Q: The target is the HIT domain-containing protein from Agaricomycetes incertae sedis.

Target sequence: MTSHIIDQFVYRTQNSSAPVSGCVFCEIISGQSPCYKIYETDQVIAILDIQPIRRGHALVMPKTHVQKLSDLSPELAGAVGVAVSRVAGAICRGLNITSLNVVANQEYAQAVPHVHYHIVPAPNLSADEGPDKSTFPEGTSRPMREWLRRGELDDPEGLHLSEQINSRL

Starting binder sequence: MTMEEQREQFLKLFVSGLVSGKATDSDFLFASEFLDEMLREEGKSSLDVDVTADDGTVVRIEFVLQ

Predicted starting complex, target first:
Amino acid sequence: MTSHIIDQFVYRTQNSSAPVSGCVFCEIISGQSPCYKIYETDQVIAILDIQPIRRGHALVMPKTHVQKLSDLSPELAGAVGVAVSRVAGAICRGLNITSLNVVANQEYAQAVPHVHYHIVPAPNLSADEGPDKSTFPEGTSRPMREWLRRGELDDPEGLHLSEQINSRL
Amino acid sequence: MTMEEQREQFLKLFVSGLVSGKATDSDFLFASEFLDEMLREEGKSSLDVDVTADDGTVVRIEFVLQ
Repeated sequence: MTSHIIDQFVYRTQNSSAPVSGCVFCEIISGQSPCYKIYETDQVIAILDIQPIRRGHALVMPKTHVQKLSDLSPELAGAVGVAVSRVAGAICRGLNITSLNVVANQEYAQAVPHVHYHIVPAPNLSADEGPDKSTFPEGTSRPMREWLRRGELDDPEGLHLSEQINSRL
Repeated sequence: MTMEEQREQFLKLFVSGLVSGKATDSDFLFASEFLDEMLREEGKSSLDVDVTADDGTVVRIEFVLQ
């Protein structure tokens, strides 16, 4: 189970280009765009992903705009590492889980060129056999059911979840 | 729908998001988990396919289980 995130994924495009303008994370950090904030220091911010893979999916990033993970100063890397550990713990306590993955992409599969770490709660495979399974056509695989259920985090849940996690820091 | 058909449907939606500029890092992470689980259930160790997006753009997807 824990090996899923370390699987190699290679993307190649014949006509695609990367986004060119303004950084969405810098807009969030400056207060120009809304977010569900769960952790903040002078150097680091953590927010909920608004289109989560699973409930509790969070992003941890330096406030300074640095594009590549390998370009972080030791001080910023240390501050982000501490934040990742603290936020992961708060997610575990707040959601009553023990398993998650932490992933940072550098250039390859990095859609926003501002260093950020994903913290993604692991799937609860035993609970996936409940009533939600019956709402899909027979033969719909578990990953396809997750895909079809995936959607934008609404404001009531975002506010509740961020408070729930923040209270366990 | 077969596992292969489900995978193909997913890949078309994912790739269409990539070429339209709407895909996020989270979409890549989800795709990795999706393909890992689908390939393991299909008994395959890798995938190397061309996927045609809604706009006709062709994207090559390579994925390997570890």

All structures here are computer models, and the effects on binding are predicted from them rather than measured.

What happens when the binder receives F30Y and A31K together?

A: Binder Phe30, in the second helix, rests against target Ile53, Glu146, Trp147 and Arg150, while its neighbour Ala31 has no steady partner on the target. The variant is predicted to bind much worse. No reliable bound arrangement emerges, and this pair alone cannot show which edit is responsible.

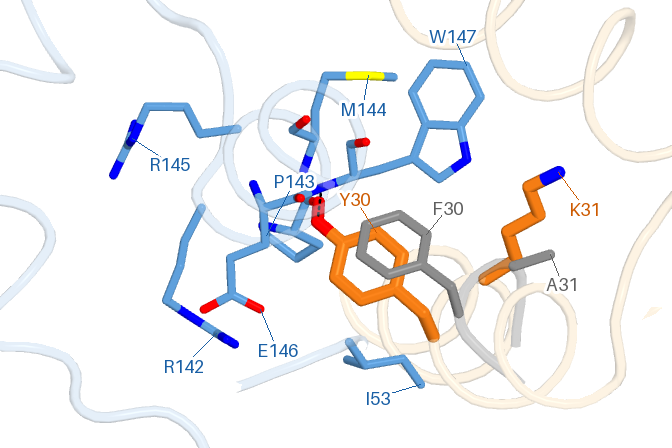
F30Y and A31K near target Ile53, Glu146 and Trp147, with old side chains in gray, new ones in orange and target residues in blue. Throughout, dashed lines are the polar contacts of just the one model drawn; the text goes by what most predictions agree on, which may be fewer bonds.

Q: What about F30Y alone?

A: This adds a hydroxyl to the ring lying against target Ile53, Glu146, Trp147 and Arg150. The edit is predicted to be neutral and is not kept. Binder Tyr30 hydrogen bonds to target Glu146 and the Pro143 backbone but loses Arg150, and binder Leu13 leaves target Trp147. Gains and losses may roughly cancel.

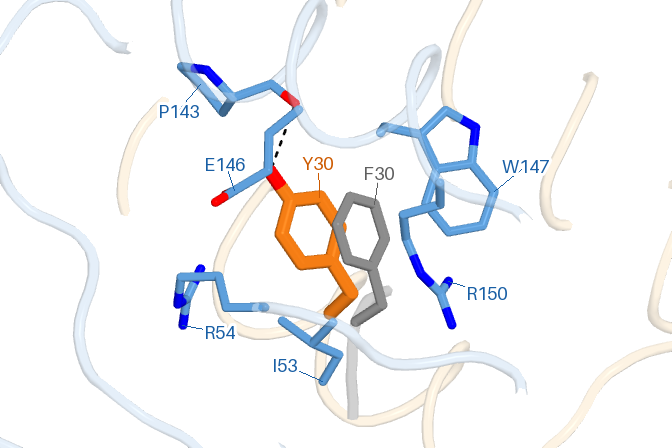
F30Y among target Ile53, Pro143, Glu146, Trp147 and Arg150.

Q: How does G17D fare with A31K?

A: Neither binder Gly17, in the first helix, nor Ala31 consistently touches the target. Together the edits are predicted to be strongly deleterious. The binder cannot be placed with confidence, so there are no contacts to explain why.

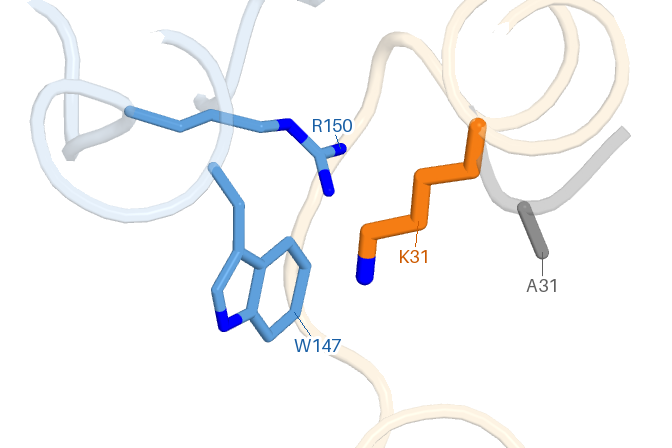
A31K overlaid on the earlier design's pose, near target Trp147 and Arg150.

Q: And S20N with D25E?

A: Binder Ser20 has no regular contact, but Asp25, early in the second helix, lies against target Gln110 and Ala111 and hydrogen bonds to His116 and the backbone of Ala111 and Val112. This variant is predicted to bind worse. The binder shifts, and its longer Glu25 bonds to target Asn105, His116 and His118 while giving up those backbone bonds. Binder Asn20 remains uninvolved. The lost backbone bonds may matter, but the edits are not separated.

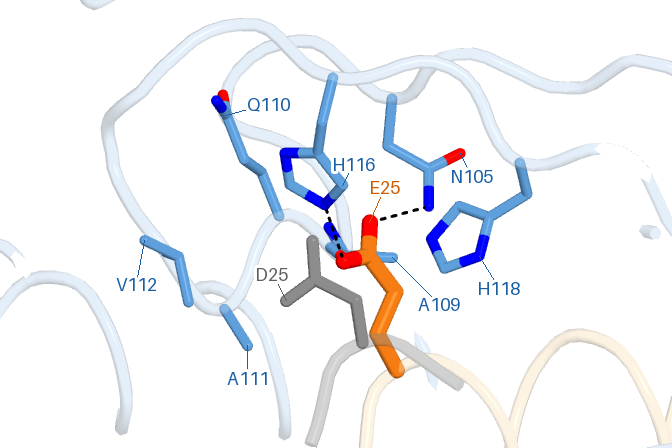
D25E beside target Asn105, Ala111, Val112, His116 and His118.

Q: What does S26N do alongside A31K?

A: Binder Ser26 hydrogen bonds to target Asp49, and binder Ala31 lacks a steady contact. The pair is predicted to bind far worse, with no dependable complex to inspect. A31K is a recurring suspect, though not yet isolated.

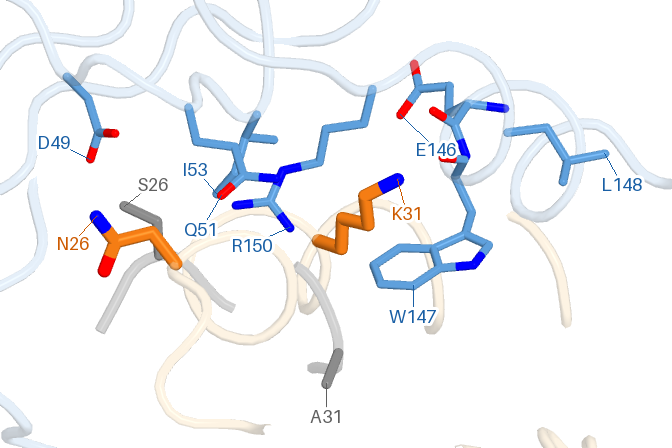
S26N and A31K overlaid on the earlier design's pose, near target Asp49, Ile53, Trp147 and Arg150.

Q: What about S26N by itself?

A: It replaces the small hydroxyl that bonds to target Asp49 with a larger amide, and is predicted to be deleterious. Binder Asn26 keeps that bond, adds one to the target's Gln51 backbone and touches Ile53, while the whole binder shifts. These added contacts do not explain the decline.

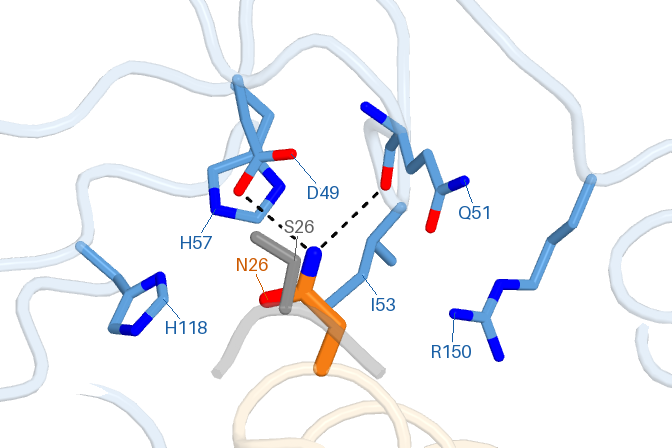
S26N with target Asp49, Gln51 and Ile53.

Q: And A31K by itself?

A: Binder Ala31 sits in the second helix without a lasting target contact. Lysine there is predicted to be strongly deleterious, leaving no credible docked arrangement. This edit alone could therefore account for the earlier pairs containing it. A long, charged side chain may disturb the binder's own packing or crowd the approach to the target.

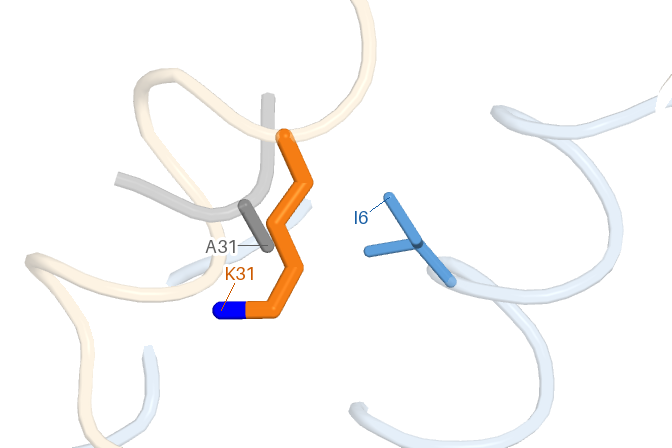
A31K with target Ile6.

Q: What comes of F30I with V58H?

A: Binder Phe30 meets target Ile53, Glu146, Trp147 and Arg150, and binder Val58, in the second strand, meets target Gln14. The variant is predicted to bind much worse, and its placement is uncertain. Isoleucine may be a poor substitute for a flat ring in a helix, but V58H could also contribute.

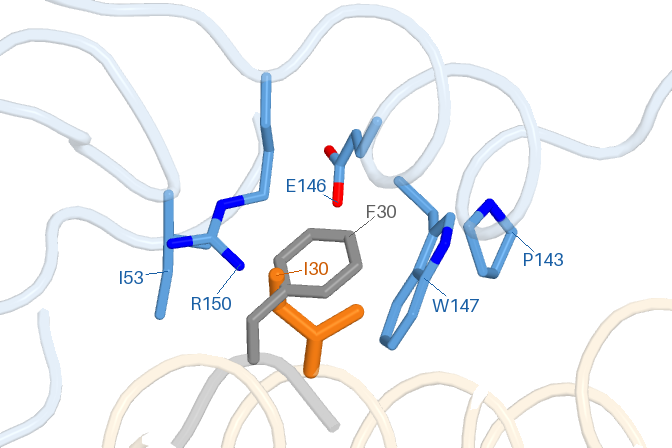
F30I among target Ile53, Pro143, Glu146, Trp147 and Arg150.

Q: How about E37K and L65Q?

A: Binder Glu37, in the second helix, forms a salt bridge with target Arg142 and touches Pro143. Binder Leu65, near the chain's end, only grazes target Asp7. The combination is predicted to be deleterious. Binder Lys37 pairs with target Glu146 instead but sits near the positive Arg54, while binder Gln65 finds no partner. The charge reversal is a plausible cause, though it is not isolated.

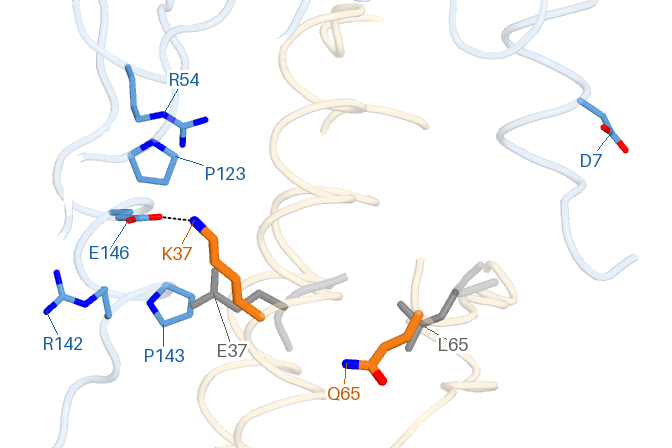
E37K and L65Q with target Asp7, Arg54, Arg142 and Glu146.

Q: What does S26Q do?

A: Binder Ser26 bonds to target Asp49, and with glutamine in its place the design is predicted to bind worse. Gln26 preserves that bond and reaches target Ile53, so the contacts give no clear reason. The starting sequence is still the working design.

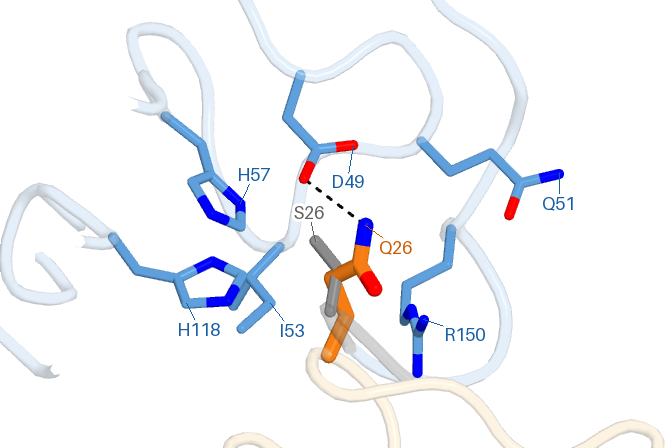
S26Q beside target Asp49, Gln51 and Ile53.

Q: And L13E?

A: Binder Leu13, in the first helix, leans on target Trp147. The variant is predicted to bind better and becomes the working design. Glu13 still lies against that tryptophan and now hydrogen bonds to it, probably because a carboxylate can accept a bond from the indole NH. The binder also shifts, bringing its Ser26 against target Ile53 and its Phe28 against target Met1, which may contribute.

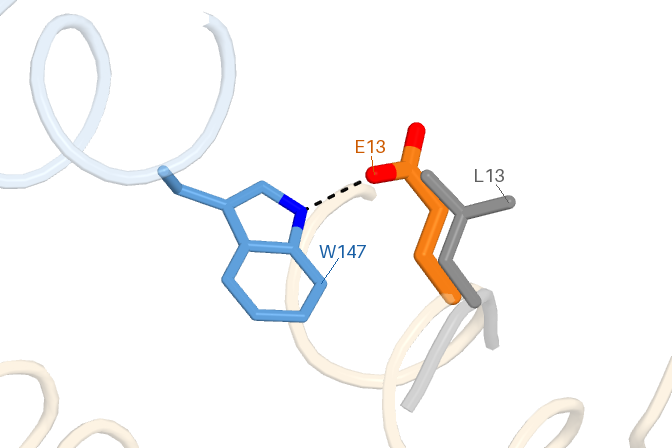
L13E beside target Trp147.

Q: With L13E in place, what does S26N do?

A: Binder Ser26 now touches target Ile53 as well as bonding to Asp49. Here the edit is predicted to be strongly deleterious. Asn26 again adds a bond to the target's Gln51 backbone, but target Arg150 loses its salt bridge with binder Asp27 and its contact with binder Phe30. Those losses may outweigh the local gain.

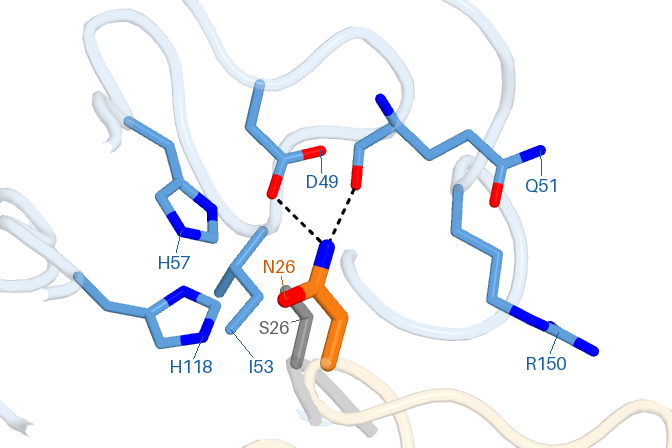
S26N with target Asp49, Gln51, Ile53 and Arg150.

Q: What about E13S?

A: Binder Glu13 both touches and hydrogen bonds to target Trp147. The serine variant is predicted to bind worse. Ser13 touches the ring without bonding to it, as leucine did, which suggests that glutamate's advantage comes from having an acceptor with enough reach.

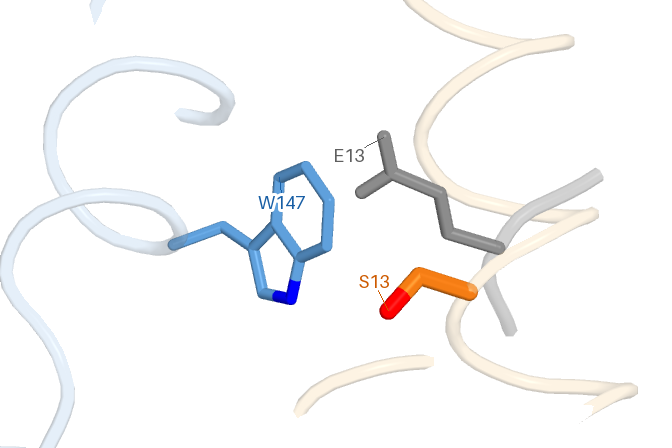
E13S beside target Trp147.

Q: How does I61R fare?

A: Binder Ile61, in the second strand, has no consistent target contact in the working design. With arginine, the design is predicted to bind far worse. Arg61 bonds to target Gln8 and the His4 backbone and touches Ile5, but binder Phe14 and Phe28 both lose target Met1. The new polar contacts may come at the cost of more useful hydrophobic packing.

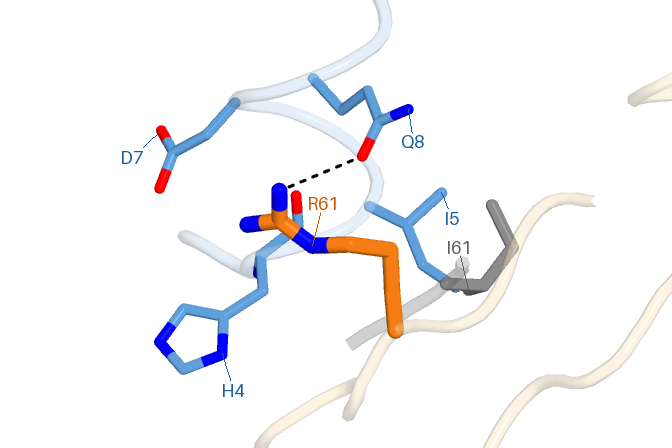
I61R near target His4, Ile5 and Gln8, with the old binder overlaid on the new pose.

Q: What happens with F30P and E33V?

A: Binder Phe30 sits against target Ile53, Glu146, Trp147 and Arg150. Binder Glu33 forms a salt bridge with target Arg54, though it is also close to the negative Glu146. These edits are predicted to be strongly deleterious, and no trustworthy complex results. Proline probably disrupts the helix as well as removing the ring, and valine cannot form the salt bridge, so either could be responsible.

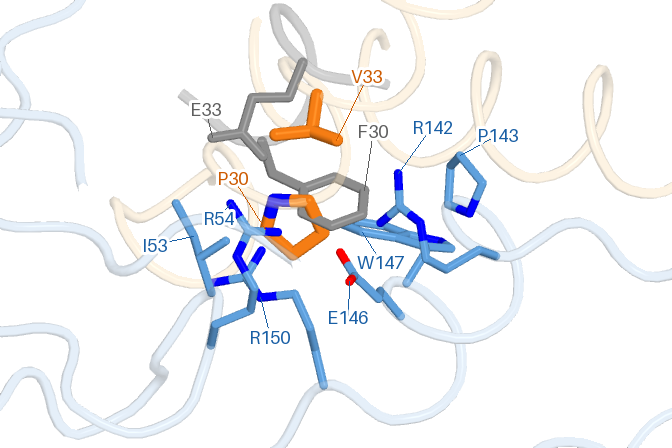
F30P and E33V overlaid on the earlier design's pose, near target Ile53, Arg54, Glu146 and Trp147.

Q: And F10W with D25N?

A: Binder Phe10, in the first helix, contacts target Trp147. Binder Asp25 lies against target Gln110 and Ala111, bonding to His116 and the Ala111 backbone. The variant is predicted to bind much worse, with no settled placement. The larger ring might crowd the interface, or the lost charge might undo the polar contacts.

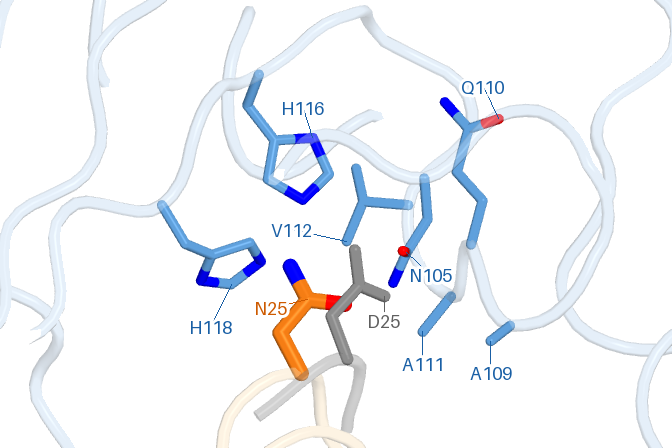
D25N overlaid on the earlier design's pose, near target Gln110, Ala111 and His116.

Q: What about F10M with G21I?

A: Binder Phe10 rests on target Trp147, while binder Gly21, in the loop between the helices, has no steady contact. This pair is predicted to be highly deleterious, and the binder's position is unresolved. Losing the aromatic ring could matter, as could forcing a branched residue into a turn that may need glycine's flexibility.

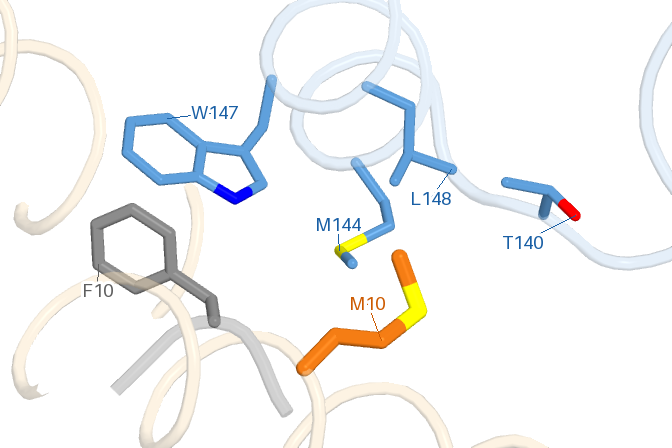
F10M overlaid on the earlier design's pose, near target Met144, Trp147 and Leu148.

Q: How do M3F and D25E do together?

A: Binder Met3, early in the first helix, touches target Ser141, and binder Asp25 engages target Gln110, Ala111 and His116. The pair is predicted to be beneficial, and both edits join L13E in the working design. Phe3 stays against target Ser141. Glu25 bonds to target Asn105, His116 and His118 while retaining the Ala111 backbone bond that was lost when D25E accompanied S20N. That may explain the different outcome, but neither edit can be credited alone.

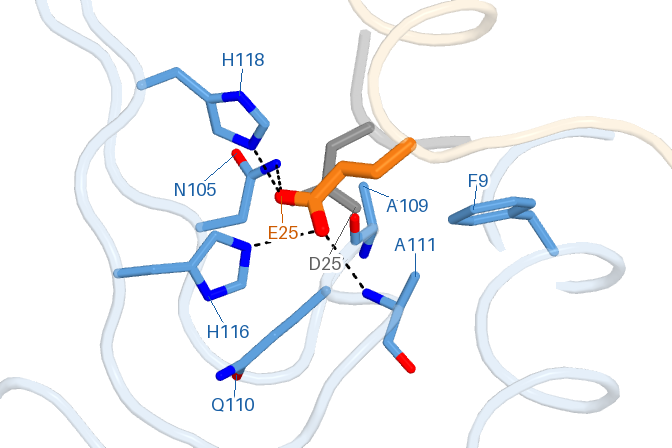
D25E among target Asn105, Gln110, Ala111, His116 and His118.

Q: What does S26N do in this working design?

A: Binder Ser26 still bonds to target Asp49 and touches Ile53. This time the edit is predicted to be neutral, so serine stays. Asn26 adds its bond to the target's Gln51 backbone, while binder Leu18 and Glu62 lose backbone bonds to target Arg12 and Thr2, respectively. The cost of asparagine seems to depend on the surrounding interface.

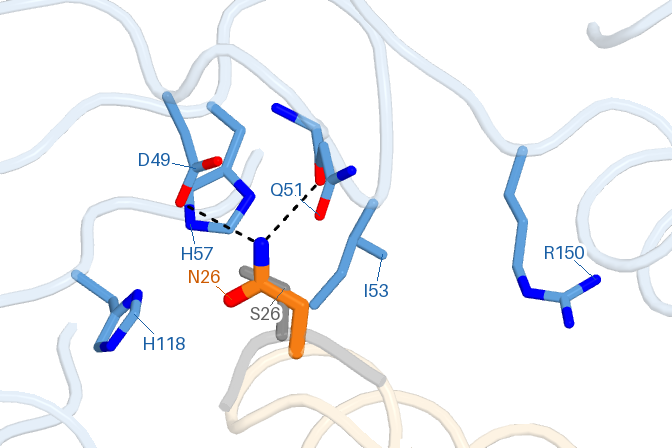
S26N near target Asp49, Gln51, Ile53 and His118.

Q: Which design comes out best overall?

A: The one carrying M3F, L13E and D25E, which is predicted to bind far better than the start and has a confidently modelled interface.

Its sequence is: MTFEEQREQFLKEFVSGLVSGKATESDFLFASEFLDEMLREEGKSSLDVDVTADDGTVVRIEFVLQ

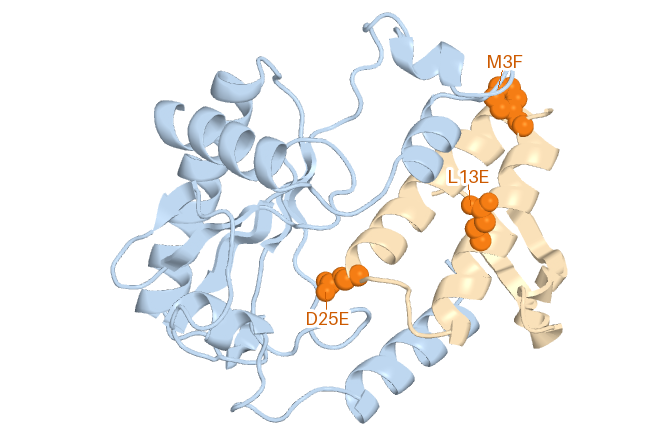
The final complex, with the target in pale blue, the binder in pale orange and the side chains changed by M3F, L13E and D25E as orange spheres.

Q: What does this target want from a binder?

A: The predictions favor surrounding target Trp147 with aromatic rings, from binder Phe10, Phe14 and Phe30, plus a long hydrogen bond acceptor at binder position 13. Tyrosine is tolerated at position 30. They also favor an acid at binder position 25, facing target His116 and His118, with glutamate preferred in the company of M3F and L13E. Binder Asp27, Glu33 and Glu37 complement target Arg150, Arg54 and Arg142, respectively, while hydrophobic binder Phe28 and Ile61 cover the target's N-terminal region. At binder position 26, facing target Asp49, the larger amides never improve on serine.

The predictions argue against lysine at binder position 31 and arginine at 61, even though neither position initially shows a steady contact. Less certainly, because the edits come in pairs, they disfavor removing the binder's rings at 10 and 30 or its negative charges at 25, 33 and 37. Extra hydrogen bonds do not guarantee better predicted binding, so each should be weighed against what the rest of the interface loses.